# Antibody mutations against an Hpt domain-containing protein

The target is an Hpt domain-containing protein from Neolewinella agarilytica.

Target sequence: MASGDLSFKQELIDVYLRDLTQMKRQLSKAFSERDFVSLKRVFHTLKSNAKVLGSDSLSALCLVLEKASEGKDLKRVASLLPEFSSQVKMHERDLKKSIKGLS

Starting antibody Fv, numbered sequentially along each chain: VH: QVQLQQSGPEDVKPGASVKISCKASGYSITDYLVFWNWVKQSPGKGLEWLAHISPEGFDDYNPSLKSRATLTVDKSSSTVYLELRSLTSEDSSVYYCARNEWDPDDHIRQYWGQGTTVTVSS VL: DIVMTQTPSSLPVSLGDQASISCRSSQSLVNSDGNNMLEWYLQKPGQSPKLLIYKASNRASGVPDRFSGSGSGTDFTLKISRVEAEDLGIYYCFQKHDRPATFGAGTKLELK

All structures and binding changes here are a model's predictions, not measurements.

## Heavy F35I

Q: Heavy F35, in CDR-H1, rests against target F31 and S32. What happens with isoleucine there?

A: Computed binding drops sharply, and the model cannot place the antibody reliably. Isoleucine is hydrophobic too, but smaller and branched, so greasiness alone seems insufficient in these surroundings.

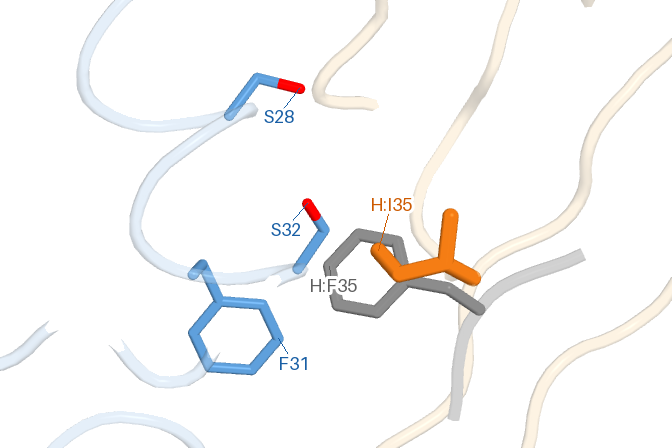
Heavy F35I beside target S28, F31 and S32, with the old side chain gray, the new one orange and target residues blue. Only one of the repeated predictions is pictured each time, with dashes for its possible hydrogen bonds; some don't hold up in repeat predictions, and the text doesn't count them.

## Heavy Y32G and D106G

Q: Heavy Y32 touches target A78, while heavy D106, in CDR-H3, forms a salt bridge with target R34. What if both become glycine?

A: The mutant ranks much worse, with no dependable binding mode. Glycine removes both side chains and may loosen both loops, but the blame cannot be divided.

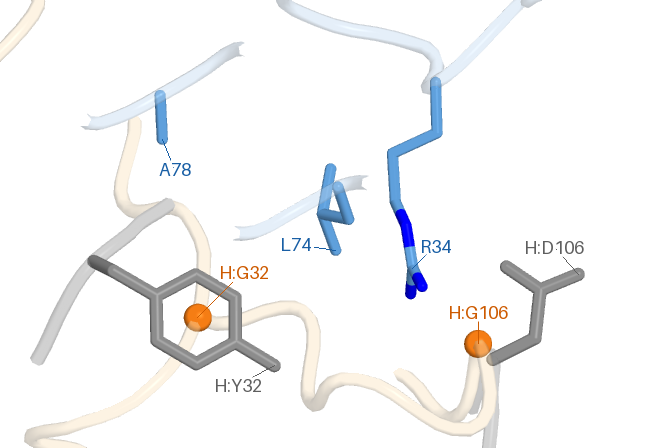
Heavy Y32G and D106G on the earlier pose, with target R34, L74 and A78.

## Heavy F58L and D103Q

Q: Heavy F58, in CDR-H2, lies against target F31, L81 and F84, and heavy D103 shares a backbone hydrogen bond with target R34. How do leucine and glutamine fare?

A: The pair is expected to hurt, and its placement is uncertain. Leucine may cover that hydrophobic patch less well than a ring, though the glutamine could also be responsible.

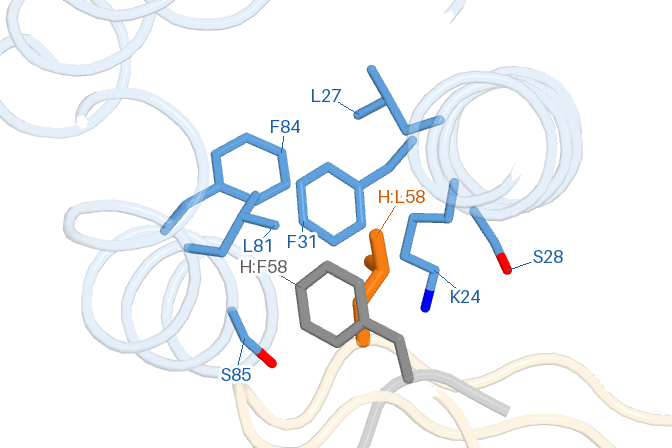
Heavy F58L with target residues including F31, L81 and F84.

## Heavy F35H

Q: Can histidine stand in for heavy F35 against target F31 and S32?

A: It is expected to reduce affinity greatly, and no trustworthy complex emerges. Histidine keeps a flat ring, but its polar nitrogens probably suit the face of target F31 poorly.

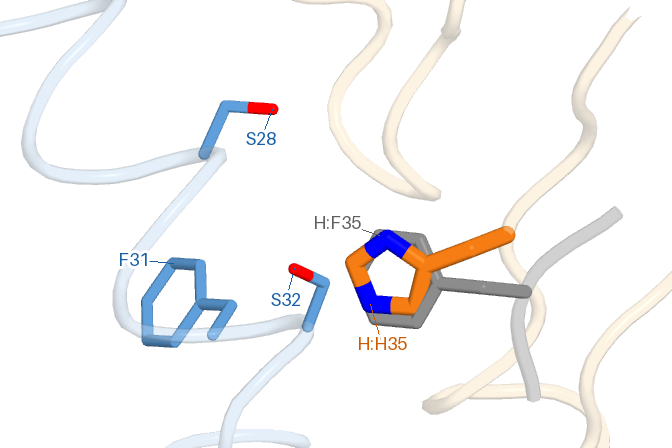
Heavy F35H near target S28, F31 and S32.

## Heavy Y32G and F35L

Q: What follows when heavy Y32, on target A78, becomes glycine and heavy F35, on target F31 and S32, becomes leucine?

A: Computed binding falls steeply and the docking is unresolved. CDR-H1 loses two aromatic rings at once, and either loss might account for the result.

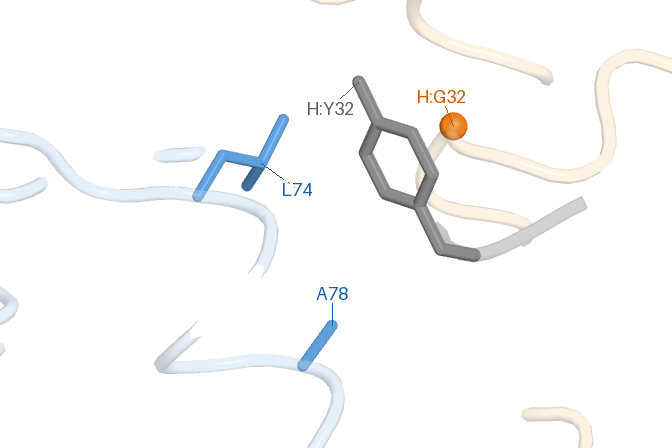
Heavy Y32G on the earlier pose, with target L74 and A78.

## Light D98N

Q: Light D98, in CDR-L3, only grazes target K29. What does its uncharged counterpart, asparagine, do?

A: The mutant ranks better and becomes the working design. Asparagine still makes little contact with target K29, while heavy L33 gains packing on target F31. The local contacts do not explain the gain, so a small shift in the overall fit may be involved.

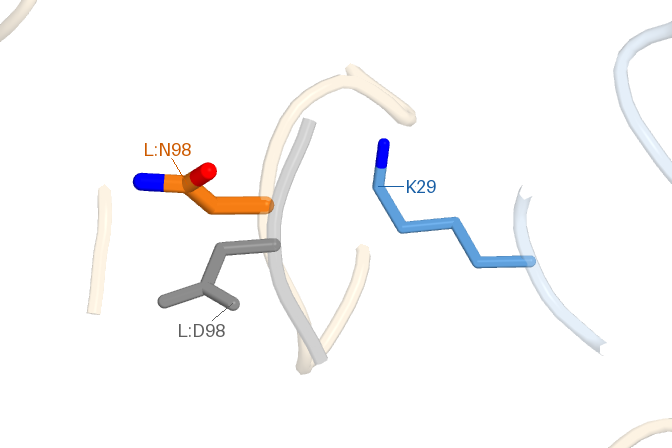
Light D98N beside target K29.

## Heavy F35W and light H97F

Q: Heavy F35 meets target F31 and S32, and light H97 has a backbone hydrogen bond with target K29. What about tryptophan and phenylalanine, respectively?

A: Together they are expected to hurt badly, leaving the antibody's position in doubt. Tryptophan may crowd its site, or phenylalanine may be too nonpolar beside the lysine.

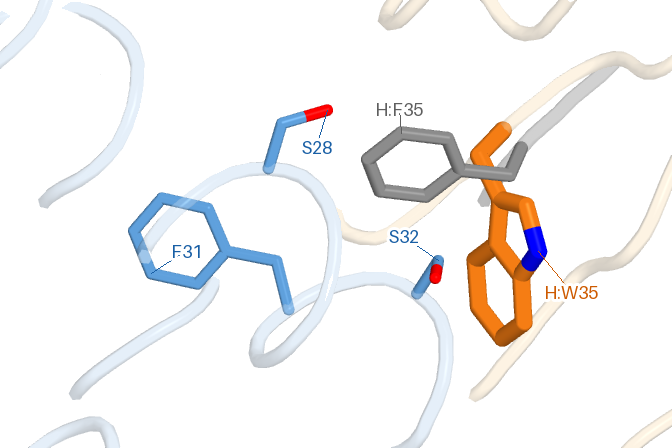
Heavy F35W on the earlier pose, with target S28, F31 and S32.

## Light M37I

Q: Light M37, in CDR-L1, leans on target E33. How does isoleucine compare?

A: It is expected to enhance affinity and joins light D98N in the working design. Isoleucine keeps the contact. Light N31 now packs on target D35, light S32 adds a backbone hydrogen bond with it, and light H97 adds a hydrogen bond to target K29. Heavy W102 loses a bond to the target S32 backbone, and light R99 leaves target K29. The stiffer side chain may seat the light loops more favorably.

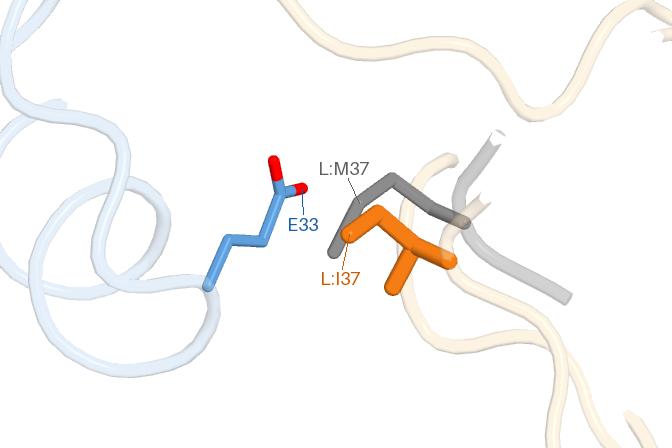
Light M37I against target E33.

## Heavy F35M and F58Q

Q: Heavy F35 contacts target F31 and S32, and heavy F58 now covers target S28, F31, F84 and S85. Can methionine and glutamine replace them?

A: The mutant ranks far worse and has no reliable pose. Both rings touching target F31 are gone, and polar glutamine plausibly suits that patch badly, although neither mutation is tested alone.

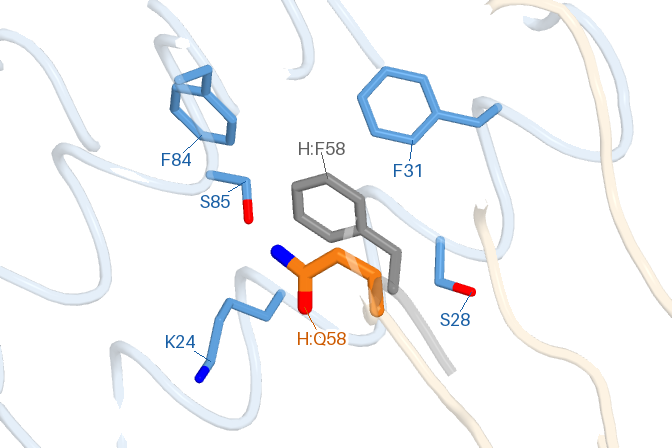
Heavy F58Q on the earlier pose, with target residues including F31, F84 and S85.

## Heavy P104L and light D33N

Q: Heavy P104 brushes target R34 and L74. Light D33 sits against the like-charged target D35 and hydrogen-bonds to the backbone of target F36 and V37. What do leucine and asparagine bring?

A: Computed binding goes down. The leucine packs on target L74. The asparagine still touches target D35 but bonds to the target R34 backbone instead, and light H97 loses a hydrogen bond to target K29. Aspartate often caps the start of a helix, as at target F36, which may outweigh the repulsion. Losing proline's stiffness could also matter.

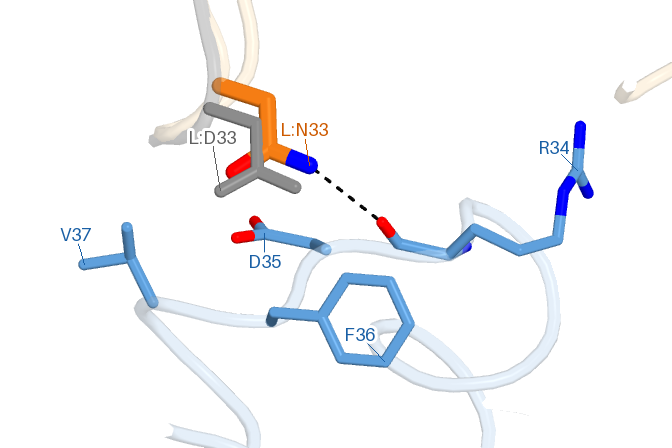
Light D33N with target R34, D35, F36 and V37.

## Heavy F35V

Q: What does valine do in place of heavy F35, which lies on target F31 and S32?

A: Predicted affinity goes down a long way, and the model settles on no clear arrangement. With the rest of the working design unchanged, the short side chain probably leaves a gap.

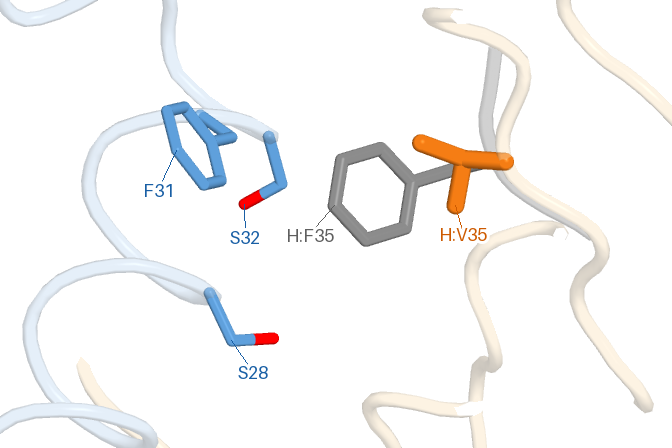
Heavy F35V on the earlier pose, with target S28, F31 and S32.

## Light R99Y

Q: Light R99 presses against target R25, putting two positive charges together. What is the effect of tyrosine?

A: The mutation is expected to reduce affinity. Tyrosine keeps the packing without the repulsion, and heavy D103 regains its backbone bond with target R34, but light H97 loses a hydrogen bond to target K29. A disturbance of CDR-L3 may cost more than the charge relief returns.

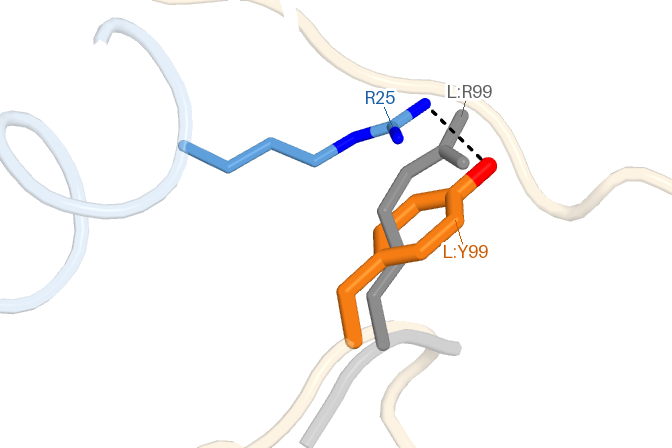
Light R99Y beside target R25, with the old binder laid onto the new pose.

## Light N31H and S32I

Q: Light N31 hydrogen-bonds to target E33 and touches D35. Light S32 bonds to target D35 and S38 and touches V37. How do histidine and isoleucine perform?

A: They rank much worse, without a credible docking. Both are bulkier, and isoleucine has no hydroxyl, so the pair likely disrupts a close polar network.

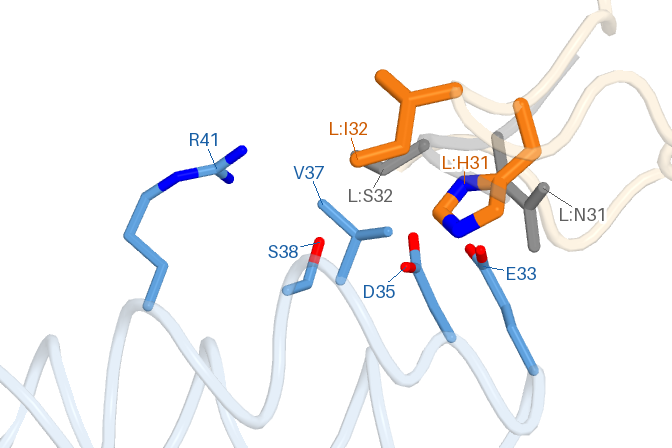
Light N31H and S32I on the earlier pose, with target residues including E33, D35 and S38.

## Heavy D106Y

Q: Heavy D106 packs against target R34 and pairs with its charge. What happens with tyrosine?

A: Computed binding plunges, and the complex becomes uncertain. Tyrosine can stack on arginine but cannot form a salt bridge. This single mutation suggests that a small acidic residue matters here.

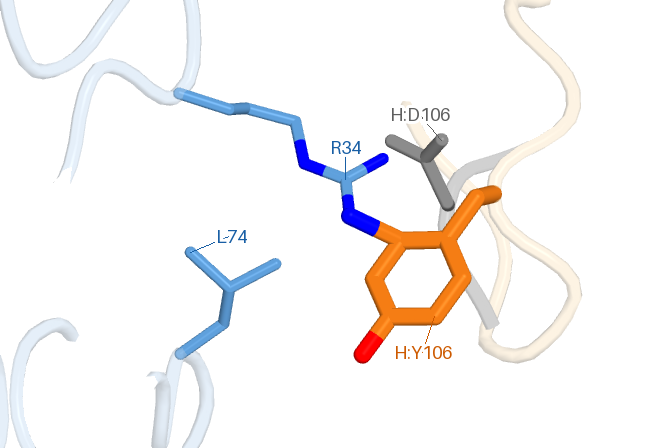
Heavy D106Y near target R34 and L74.

## Heavy F35V and D103L

Q: Heavy F35 rests on target F31 and S32, while heavy D103 now only skims target R34 and L74. What if valine and leucine go in together?

A: The pair is expected to help, and both enter the working design. Valine keeps both contacts, and leucine lightly touches target L74. Heavy H52, S54 and F58 gain packing on target S28, F31 and K24, respectively. Heavy E56 leaves target P82, and light N31 and S32 each lose a contact with target D35.

Valine alone ranks far worse on the same background, so leucine makes the difference, perhaps by letting the heavy loops reseat around the smaller residue. Leucine is never tried alone, so whether valine contributes is unknown.

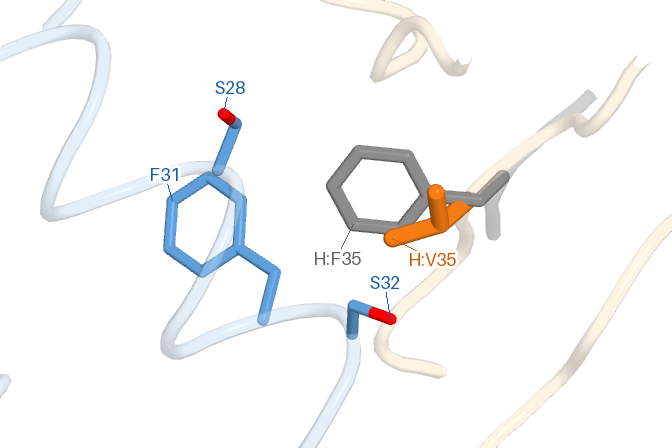
Heavy F35V with target S28, F31 and S32.

## Heavy P104D and light H97K

Q: Heavy P104 sits at the fringe of target L74 and K75, and light H97 hydrogen-bonds to target K29 and E33. What comes of aspartate and lysine there?

A: The mutant is expected to hurt severely, and its orientation is unreliable. The lysine may repel target K29, or losing proline may relax CDR-H3.

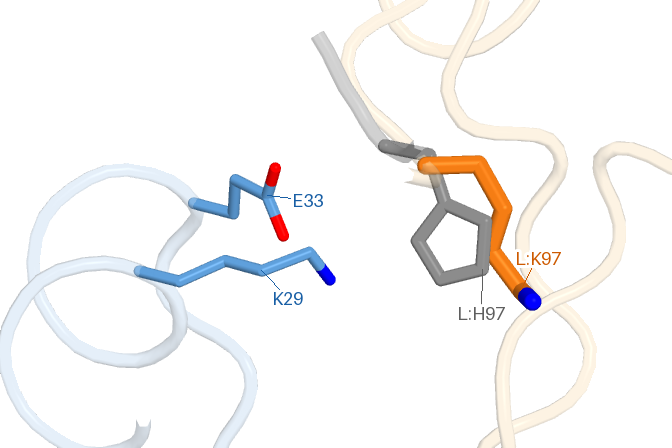
Light H97K near target K29 and E33.

## Heavy W102F and light K96R

Q: Heavy W102 hydrogen-bonds to the backbone of target F31 and S32 and packs on E33 and R34. Light K96 also bonds to the target S32 backbone. How do phenylalanine and arginine compare?

A: Computed binding goes down heavily. Phenylalanine touches target S32 and R34, and arginine touches S32, but neither keeps the hydrogen bonds. Heavy S54 and D106 also lose packing on target F31 and R34, respectively. Phenylalanine lacks tryptophan's ring NH and arginine differs from lysine in shape, so this site probably needs precisely placed donors.

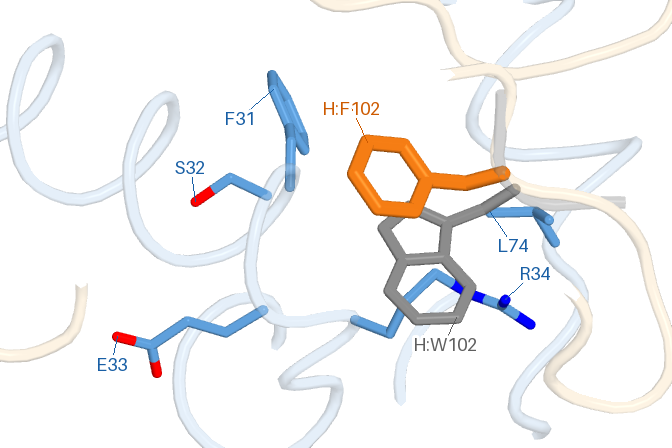
Heavy W102F with target residues including F31, S32, E33 and R34.

## Heavy L33V

Q: Heavy L33 spans target F31 and L74. What does valine do there?

A: It ranks far worse, and no pose is convincing. One carbon shorter, valine probably cannot reach both hydrophobic partners.

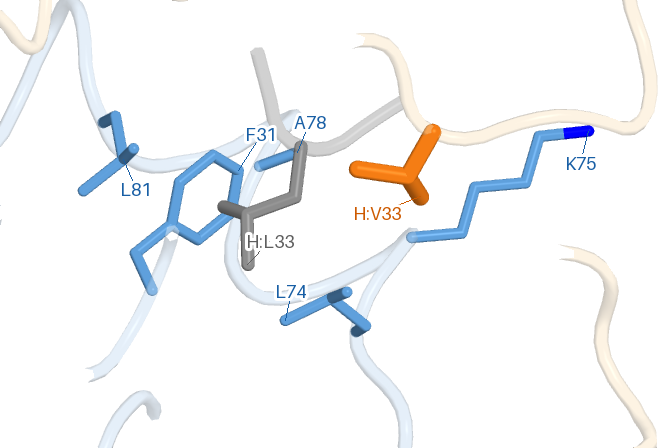
Heavy L33V with target residues including F31, L74 and A78.

## The resulting design

The best design carries light D98N, light M37I, heavy F35V and heavy D103L. It ranks far better than the start, with a confidently predicted interface.

Final sequence: VH: QVQLQQSGPEDVKPGASVKISCKASGYSITDYLVVWNWVKQSPGKGLEWLAHISPEGFDDYNPSLKSRATLTVDKSSSTVYLELRSLTSEDSSVYYCARNEWLPDDHIRQYWGQGTTVTVSS VL: DIVMTQTPSSLPVSLGDQASISCRSSQSLVNSDGNNILEWYLQKPGQSPKLLIYKASNRASGVPDRFSGSGSGTDFTLKISRVEAEDLGIYYCFQKHNRPATFGAGTKLELK

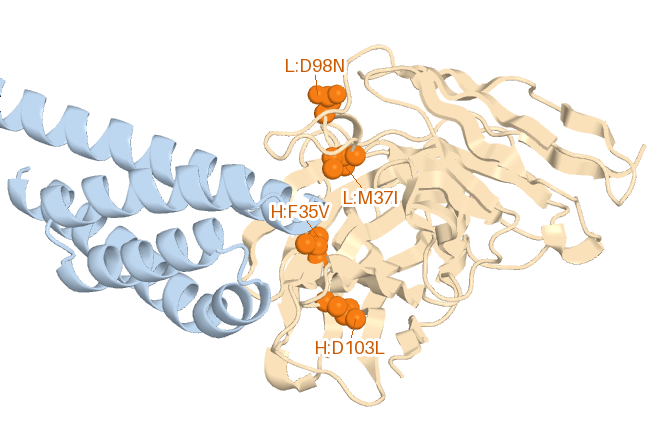
The final complex, with the target pale blue, the binder pale orange and changed side chains as orange spheres.

## What this target wants from a binder

The predictions favor hydrophobic cover around target F31, L74 and F84, with leucine at heavy 33 and probably phenylalanine at heavy 58. Heavy 35 depends on context: phenylalanine serves, and valine succeeds only alongside heavy L103.

Along target K29 to S38, they favor well-placed polar groups. Heavy D106 pairs with target R34, heavy W102 and light K96 bond to the target backbone, and light N31, S32, D33 and H97 supply further hydrogen bonds. Apart from heavy D106, this evidence comes from paired mutations. Isoleucine is preferred at light 37 and asparagine at light 98.

The predictions argue against shortening heavy L33, changing heavy F35 alone, giving up the salt bridge or stripping hydrogen-bond donors. They also caution against removing a like charge on sight, since both mutants that do so, at light D33 and R99, rank worse.